Target, a NucA/NucB deoxyribonuclease domain-containing protein from Actinomycetes: MSPRTAKTQTAPVRCDNMLPGRGPGCVFEVIPELNYSLSGPYPELAAHIRDAQQSGLPGGSSTRPLHRLTDSDMREKNRNTSCPSSLTRPPGTDCDEYPFASTWEGAATGSGGFSRRFIDSTQNRLGGSALATFYNKNRVIE

Starting design, a 68-residue minibinder: MLNISKEEFAKKLKEYMPGFTFSDKDVDALLMQYREEYDPSKSDEENLREYLLRAKPFFERGGYDGNV

Predicted structure:
Amino acid sequence: MSPRTAKTQTAPVRCDNMLPGRGPGCVFEVIPELNYSLSGPYPELAAHIRDAQQSGLPGGSSTRPLHRLTDSDMREKNRNTSCPSSLTRPPGTDCDEYPFASTWEGAATGSGGFSRRFIDSTQNRLGGSALATFYNKNRVIE
Amino acid sequence: MLNISKEEFAKKLKEYMPGFTFSDKDVDALLMQYREEYDPSKSDEENLREYLLRAKPFFERGGYDGNV
């Protein structure tokens, strides 16, 4: 069974006013999707995201997408709320949070709660690099 | 190189991230991600270099993914 992963913000297509017979409006709206597979390189991360979404947290469907948060102070507040420095991390683990600190739905800026889990540190870091690539590749904006 | 051996990939990990010790399981994970991200429009050398340079800061900065 493949896990469900968090979806990111709406990425509207800008309409080109140069198109013949079309007005300035957009014809569709696309919400890009990032999938963390249980069979991929970061199965503990994928499992945490799946469990968090099953517990009611957003990001698992296009009707409840996550929204990119770029402000560094607010992202830091999200991280410090979900993964405060006072937590003793088991060796070889990182503190993973969902919804991601880089989203408005995160622990401090959101209103729906959050999930925290200590997962394998390598998997967490690889998942983070995949998220960064996803934001950049899909031009996910605030 | 899409078919780079695990042994050669581990040598490249040590070259780019000499301060880190990667377990056998860690090497498997990074190699799998590298292969998933491989871009056939680029040379093997370009693919490997770009992947390792992209991955390096996430290990140097720790596991906080909110910095994306």

The site centred on the target helix running from Thr122 to Tyr135, flanked by the Pro41 loop and a charged patch including Arg79, Asp94 and Asp96. The binder met it with helices 2 and 3 and a C-terminal loop. All structures and all effects on binding were computed, not measured. Each candidate was compared with the template, the best design up to that point.

## Candidate 1: G63D and Y64E

In the binder's terminal loop, Gly63 had grazed target Asp94 and Arg125, and Tyr64 had rested on target Arg79. The candidate was predicted to bind better and became the template. Asp63 formed salt bridges with target Arg79 and Arg89 and a hydrogen bond to the Cys95 backbone, while Glu64 made little contact. The new charge pairs probably outweighed repulsion from target Asp94.

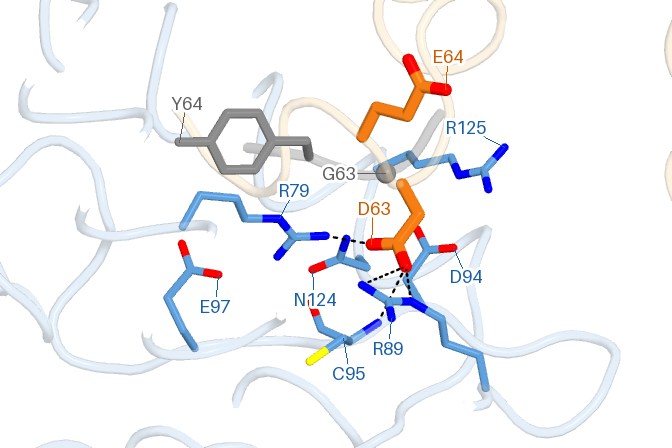
G63D and Y64E near target Arg79, Arg89 and Asp94, with old side chains gray, new ones orange and target residues blue. In every panel, a dashed line is a polar contact in that particular model; the text counts only contacts that most of the models share.

## Candidate 2: Q33K and D63K

Binder Gln33, in helix 2, had hydrogen-bonded to target Ser129 and the Leu126 backbone, and Asp63 had paired with the two arginines. Against the template, this candidate ranked lower for predicted binding. Lys33 hydrogen-bonded to target Tyr42 instead, and Lys63 turned to target Asp96. These new partners apparently did not replace those lost.

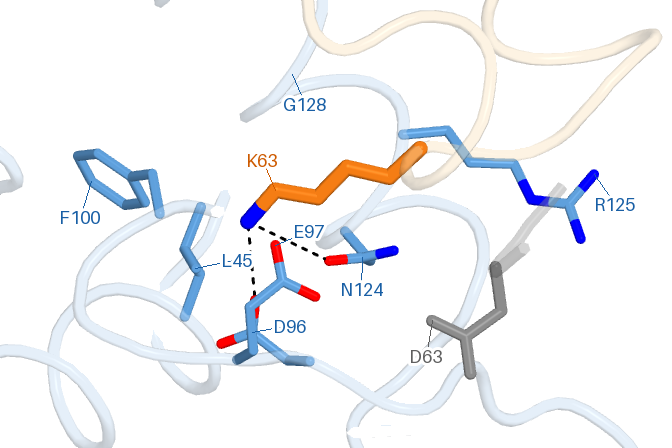
D63K near target Asp96 and Asn124, with the old binder overlaid on the new pose.

## Candidate 3: L30M and F59N

Binder Leu30, in helix 2, had touched target Leu126, and Phe59, in helix 3, had lain against target Thr122, Arg125 and Leu126. The candidate was modelled as a far worse binder and had no reliable placement. A small polar asparagine would cover this surface poorly, although the pair did not separate the two effects.

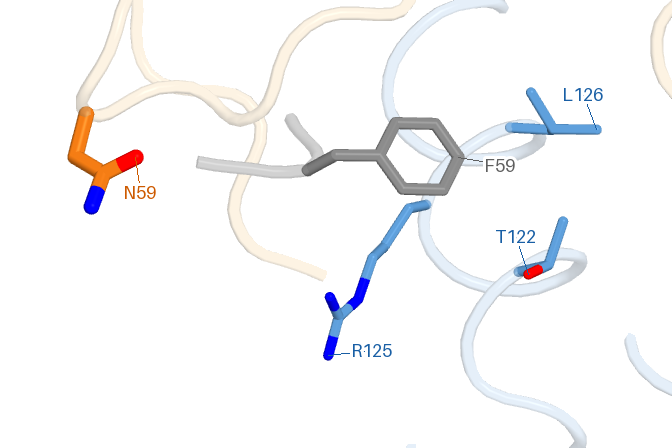
F59N placed on the template's pose beside target Thr122, Arg125 and Leu126.

## Candidate 4: F20D and F59K

Phe20, in a binder loop, had no consistent target contact, whereas Phe59 sat on the target's central helix. The pair was dropped, with far weaker predicted binding. No dependable complex emerged. Lysine would put a positive charge beside target Arg125, and losing Phe20 may also have disturbed the binder's fold.

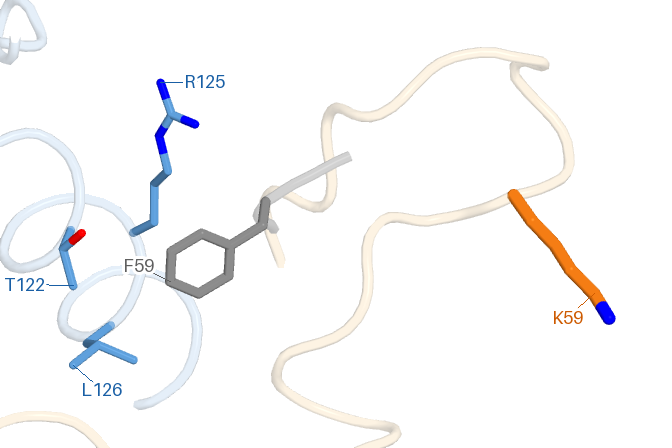
F59K placed on the template's pose beside target Thr122, Arg125 and Leu126.

## Candidate 5: E36Q and R54I

Binder Glu36, in helix 2, had touched target Pro41, and Arg54, in helix 3, had hydrogen-bonded to target Ser129 and Thr133. This candidate was expected to bind less well. Both new residues only skimmed the target. Isoleucine cannot hydrogen-bond to those hydroxyls, which may explain part of the decline.

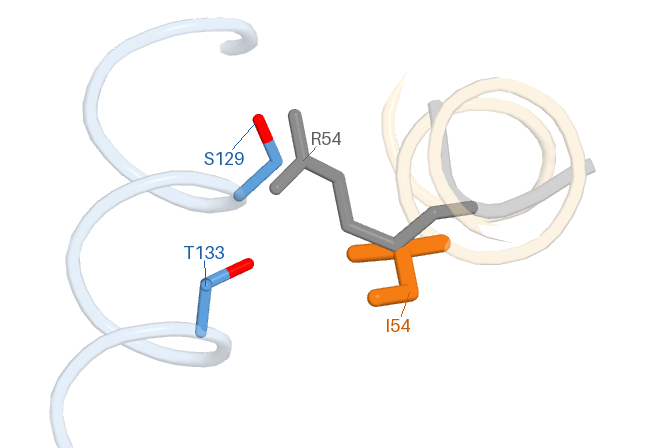
R54I beside target Ser129 and Thr133.

## Candidate 6: E36V and F59Y

Binder Glu36 had contacted target Pro41, and Phe59 the surface around target Leu126. The candidate ranked far below the template for predicted binding, and its pose was uncertain. Tyrosine retained the ring, so its hydroxyl may not have fitted, but valine's poor helix propensity could also have contributed.

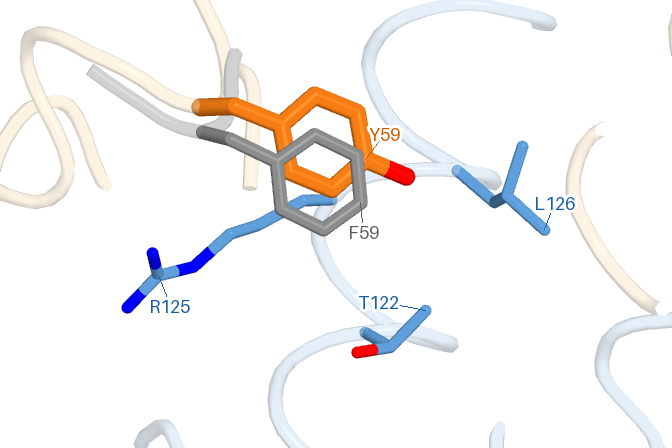
F59Y beside target Thr122, Arg125 and Leu126.

## Candidate 7: E36R and D63S

Binder Glu36 had rested on target Pro41, and Asp63 had bridged target Arg79 and Arg89. The candidate was a poorer predicted binder than the template. Arg36 kept the proline contact, but Ser63 hardly reached the target, making the lost salt bridges the likelier cause.

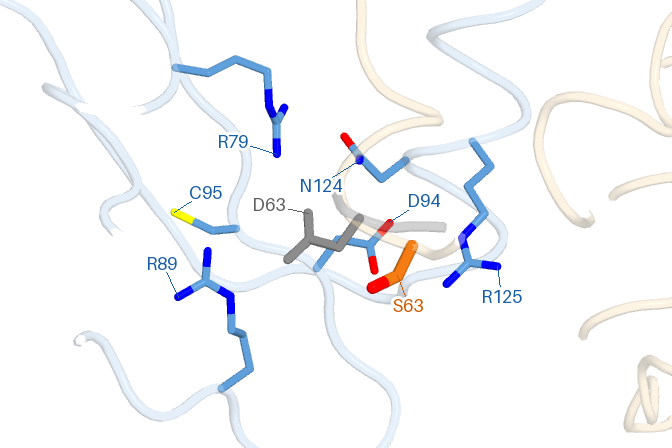
D63S near target Arg79, Arg89 and Asp94.

## Candidate 8: D26G and E36T

In binder helix 2, Asp26 had hydrogen-bonded to target Thr122, close to target Asp120, and Glu36 had touched target Pro41. The pair was discarded, as computed binding fell sharply. It could not be placed with confidence. Glycine cannot make that side-chain bond, and both substitutions may have loosened the helix.

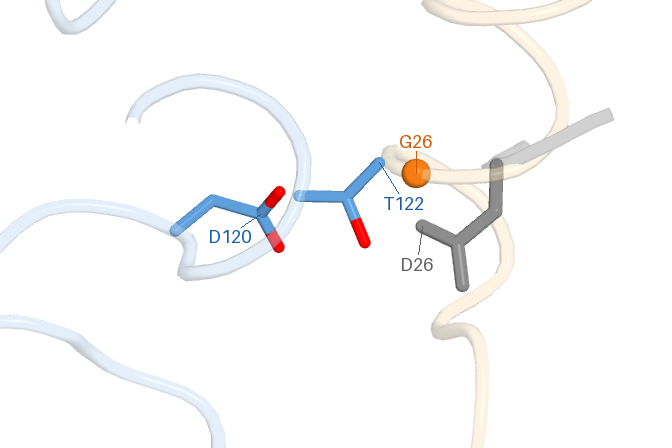
D26G near target Asp120 and Thr122.

## Candidate 9: L30M and E37Q

In binder helix 2, Leu30 had contacted target Leu126, while Glu37 had no steady partner. Predicted binding improved, and this candidate became the template. Met30 stayed on Leu126, and Gln37 brushed target Ala130 and Thr133. Binder Gln33 switched a hydrogen bond from target Ser129 to Tyr42, and Phe58 gained target Arg125, while Arg54 lost its contacts. These shifts did not clearly explain the gain, but methionine's acceptance here implicated F59N in candidate 3.

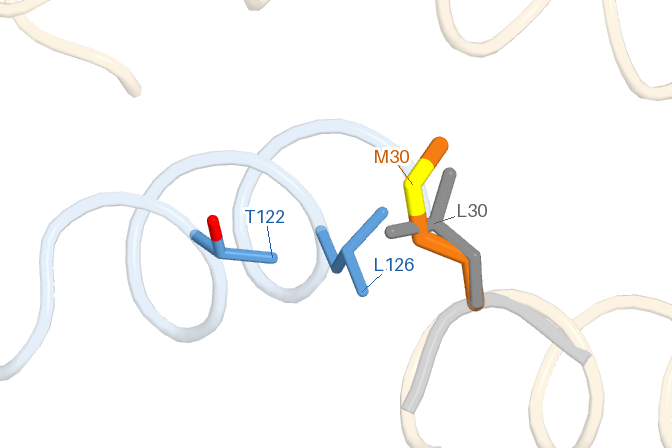
L30M beside target Thr122 and Leu126.

## Candidate 10: Q33N and F59L

Binder Gln33 had spanned target Pro41, Tyr42 and Leu126, and Phe59 had covered target Thr122, Arg125 and Leu126. The candidate ranked much lower for modelled binding and gave no trustworthy pose. Both mutations kept the general chemistry but shrank the side chain, suggesting that size mattered at one or both positions.

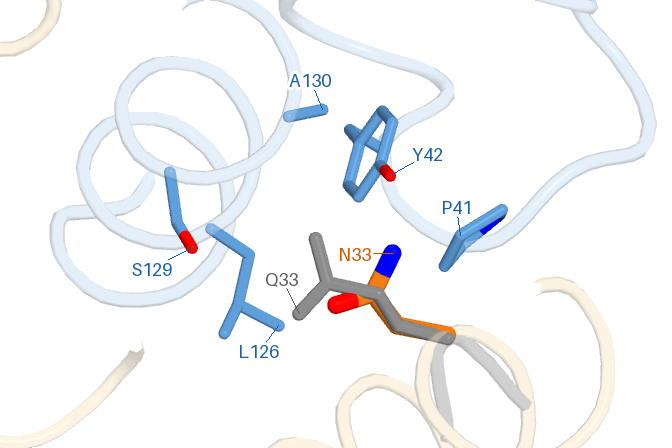
Q33N placed on the template's pose near target Pro41, Tyr42 and Leu126.

## Candidate 11: E64I and D65K

Neither Glu64 nor Asp65, in the binder's terminal loop, had held a steady target contact. The candidate was a better predicted binder and became the template. Ile64 remained unengaged, but Lys65 formed a salt bridge with target Asp96, hydrogen-bonded to Asn124 and lay against Gly128. Binder Asp63 kept its bridge to target Arg79, lost that to Arg89 and gained a bond to Asn124. The charge reversal probably helped by engaging Asp96 without sacrificing Asp63, unlike candidate 2.

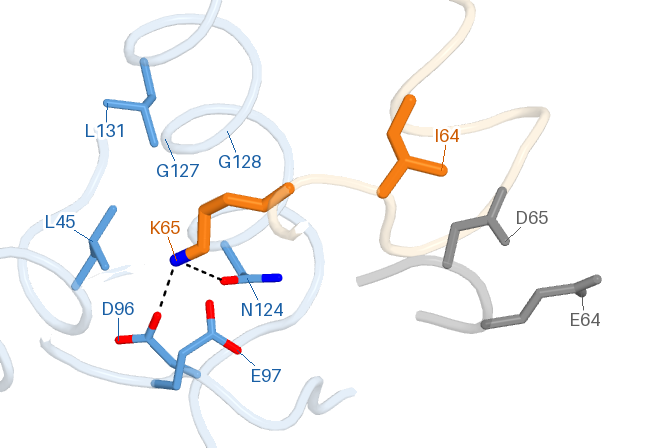
D65K and E64I near target Asp96, Asn124 and Gly128, with the old binder overlaid on the new pose.

## Candidate 12: D26S and Q33M

Binder Asp26 had hydrogen-bonded to target Thr122, and Gln33 to target Tyr42 and the Leu126 backbone. The pair was set aside, with much poorer predicted binding. Ser26 now touched target Leu126 and Met33 target Ala130, and binder Asp63 lost its bridge to target Arg79. Without those hydrogen bonds, helix 2 appeared to have slipped.

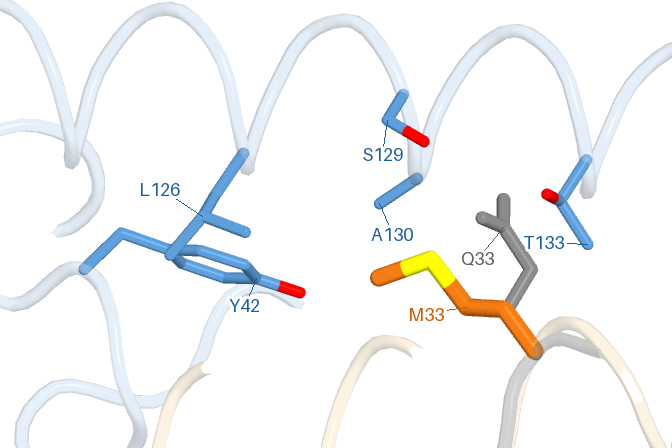
Q33M near target Tyr42, Leu126 and Ala130, with the old binder overlaid on the new pose.

## Candidate 13: M32Q and K65H

Binder Met32, in helix 2, had lain on target Gly40 and Pro41, and Lys65 had paired with target Asp96. The candidate was predicted to bind less well. Gln32 added a hydrogen bond to the target Ser39 backbone, and His65 touched more of the target, including Leu45 and Phe100. However, the largely neutral histidine only hydrogen-bonded to Asp96, so charge may have mattered more than contact area.

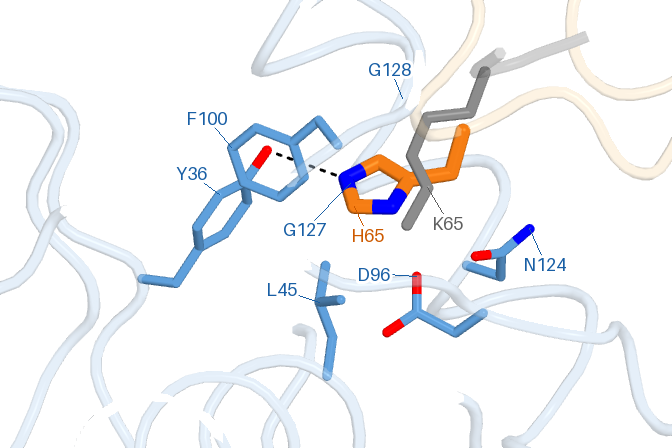
K65H near target Leu45, Asp96, Phe100 and Asn124.

## Candidate 14: A29G and V68I

Binder Ala29, in helix 2, had touched target Pro41, and the terminal Val68 had nestled against target Leu131, Ala132 and Tyr135. Computed binding ranked far below that of the template. Gly29 made only faint contact, Ile68 lost Tyr135, and binder Asp26 packed less against target Thr122. A more flexible helix or a poorer terminal fit could have been responsible.

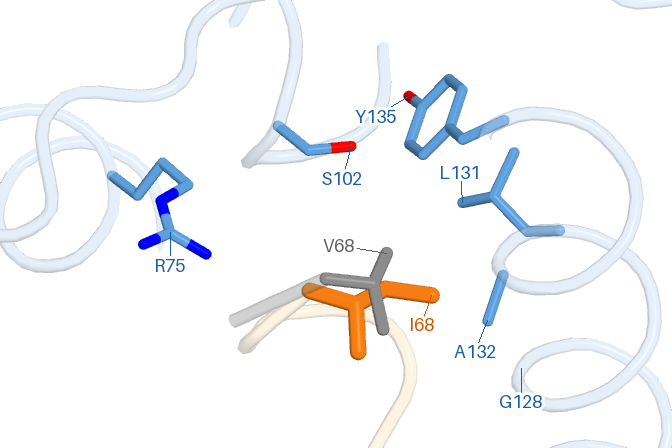
V68I beside target Leu131, Ala132 and Tyr135.

## Candidate 15: D26E and Q33N

Binder Asp26 had bonded to target Thr122, and Gln33 had linked target Pro41 and Tyr42 with Leu126. The candidate was a far weaker predicted binder. Glu26 preserved the aspartate's contacts, whereas Asn33 kept only the hydrogen bond to Tyr42. Asparagine was probably too short to span the gap.

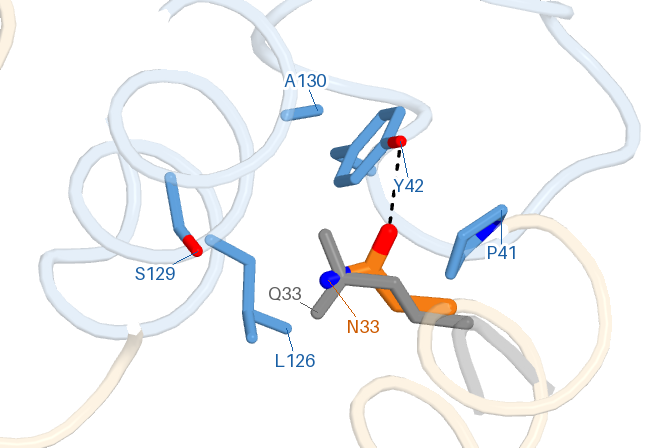
Q33N near target Pro41, Tyr42 and Leu126.

## Candidate 16: F58S and F59N

In binder helix 3, Phe58 had covered target Arg125, Gly128, Ser129 and Ala132, alongside Phe59 on target Thr122, Arg125 and Leu126. The pair was dropped, as predicted binding fell steeply. No credible pose was found. Losing both rings probably removed the main nonpolar contact with the target helix.

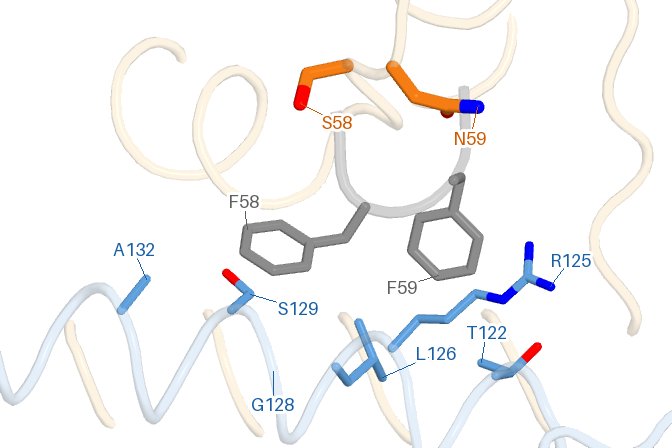
F58S and F59N placed on the template's pose along target Thr122 to Ala132.

## Final design and target preferences

The best design was candidate 11, carrying L30M, E37Q, G63D, Y64I and D65K. Its interface was modelled confidently, and its predicted binding was far better than that of the starting design.

Final sequence: MLNISKEEFAKKLKEYMPGFTFSDKDVDAMLMQYREQYDPSKSDEENLREYLLRAKPFFERGDIKGNV

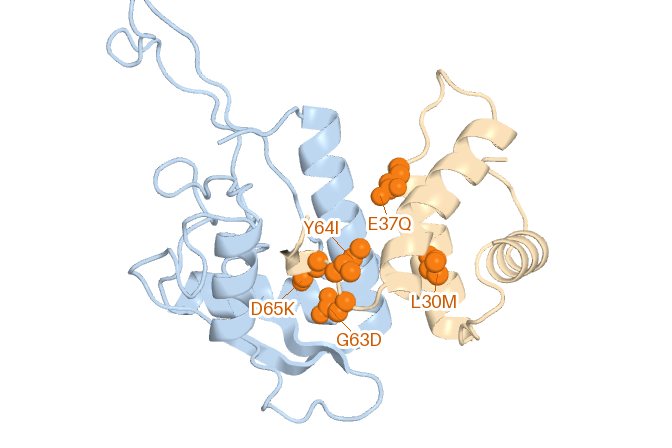
The final complex, with the target pale blue, the binder pale orange and side chains changed from the start as orange spheres.

Because mutations came in pairs, single-position preferences remained inferences. The predictions favored phenylalanines at binder positions 58 and 59 against the target's central helix, with Met30 on target Leu126. Every candidate that replaced Phe59, even with tyrosine or leucine, lost a reliable pose. Helix 2 fared best with Asp26 bonding to target Thr122, Gln33 reaching both target Tyr42 and Leu126, and Ala29, Met32 and Glu36 around target Pro41.

In the terminal loop, the predictions favored complementary charges, with binder Asp63 facing target Arg79 and Lys65 facing target Asp96, followed by Val68 against target Leu131, Ala132 and Tyr135. They disfavored glycine in helix 2, any tested replacement of Gln33, and loss of either loop charge.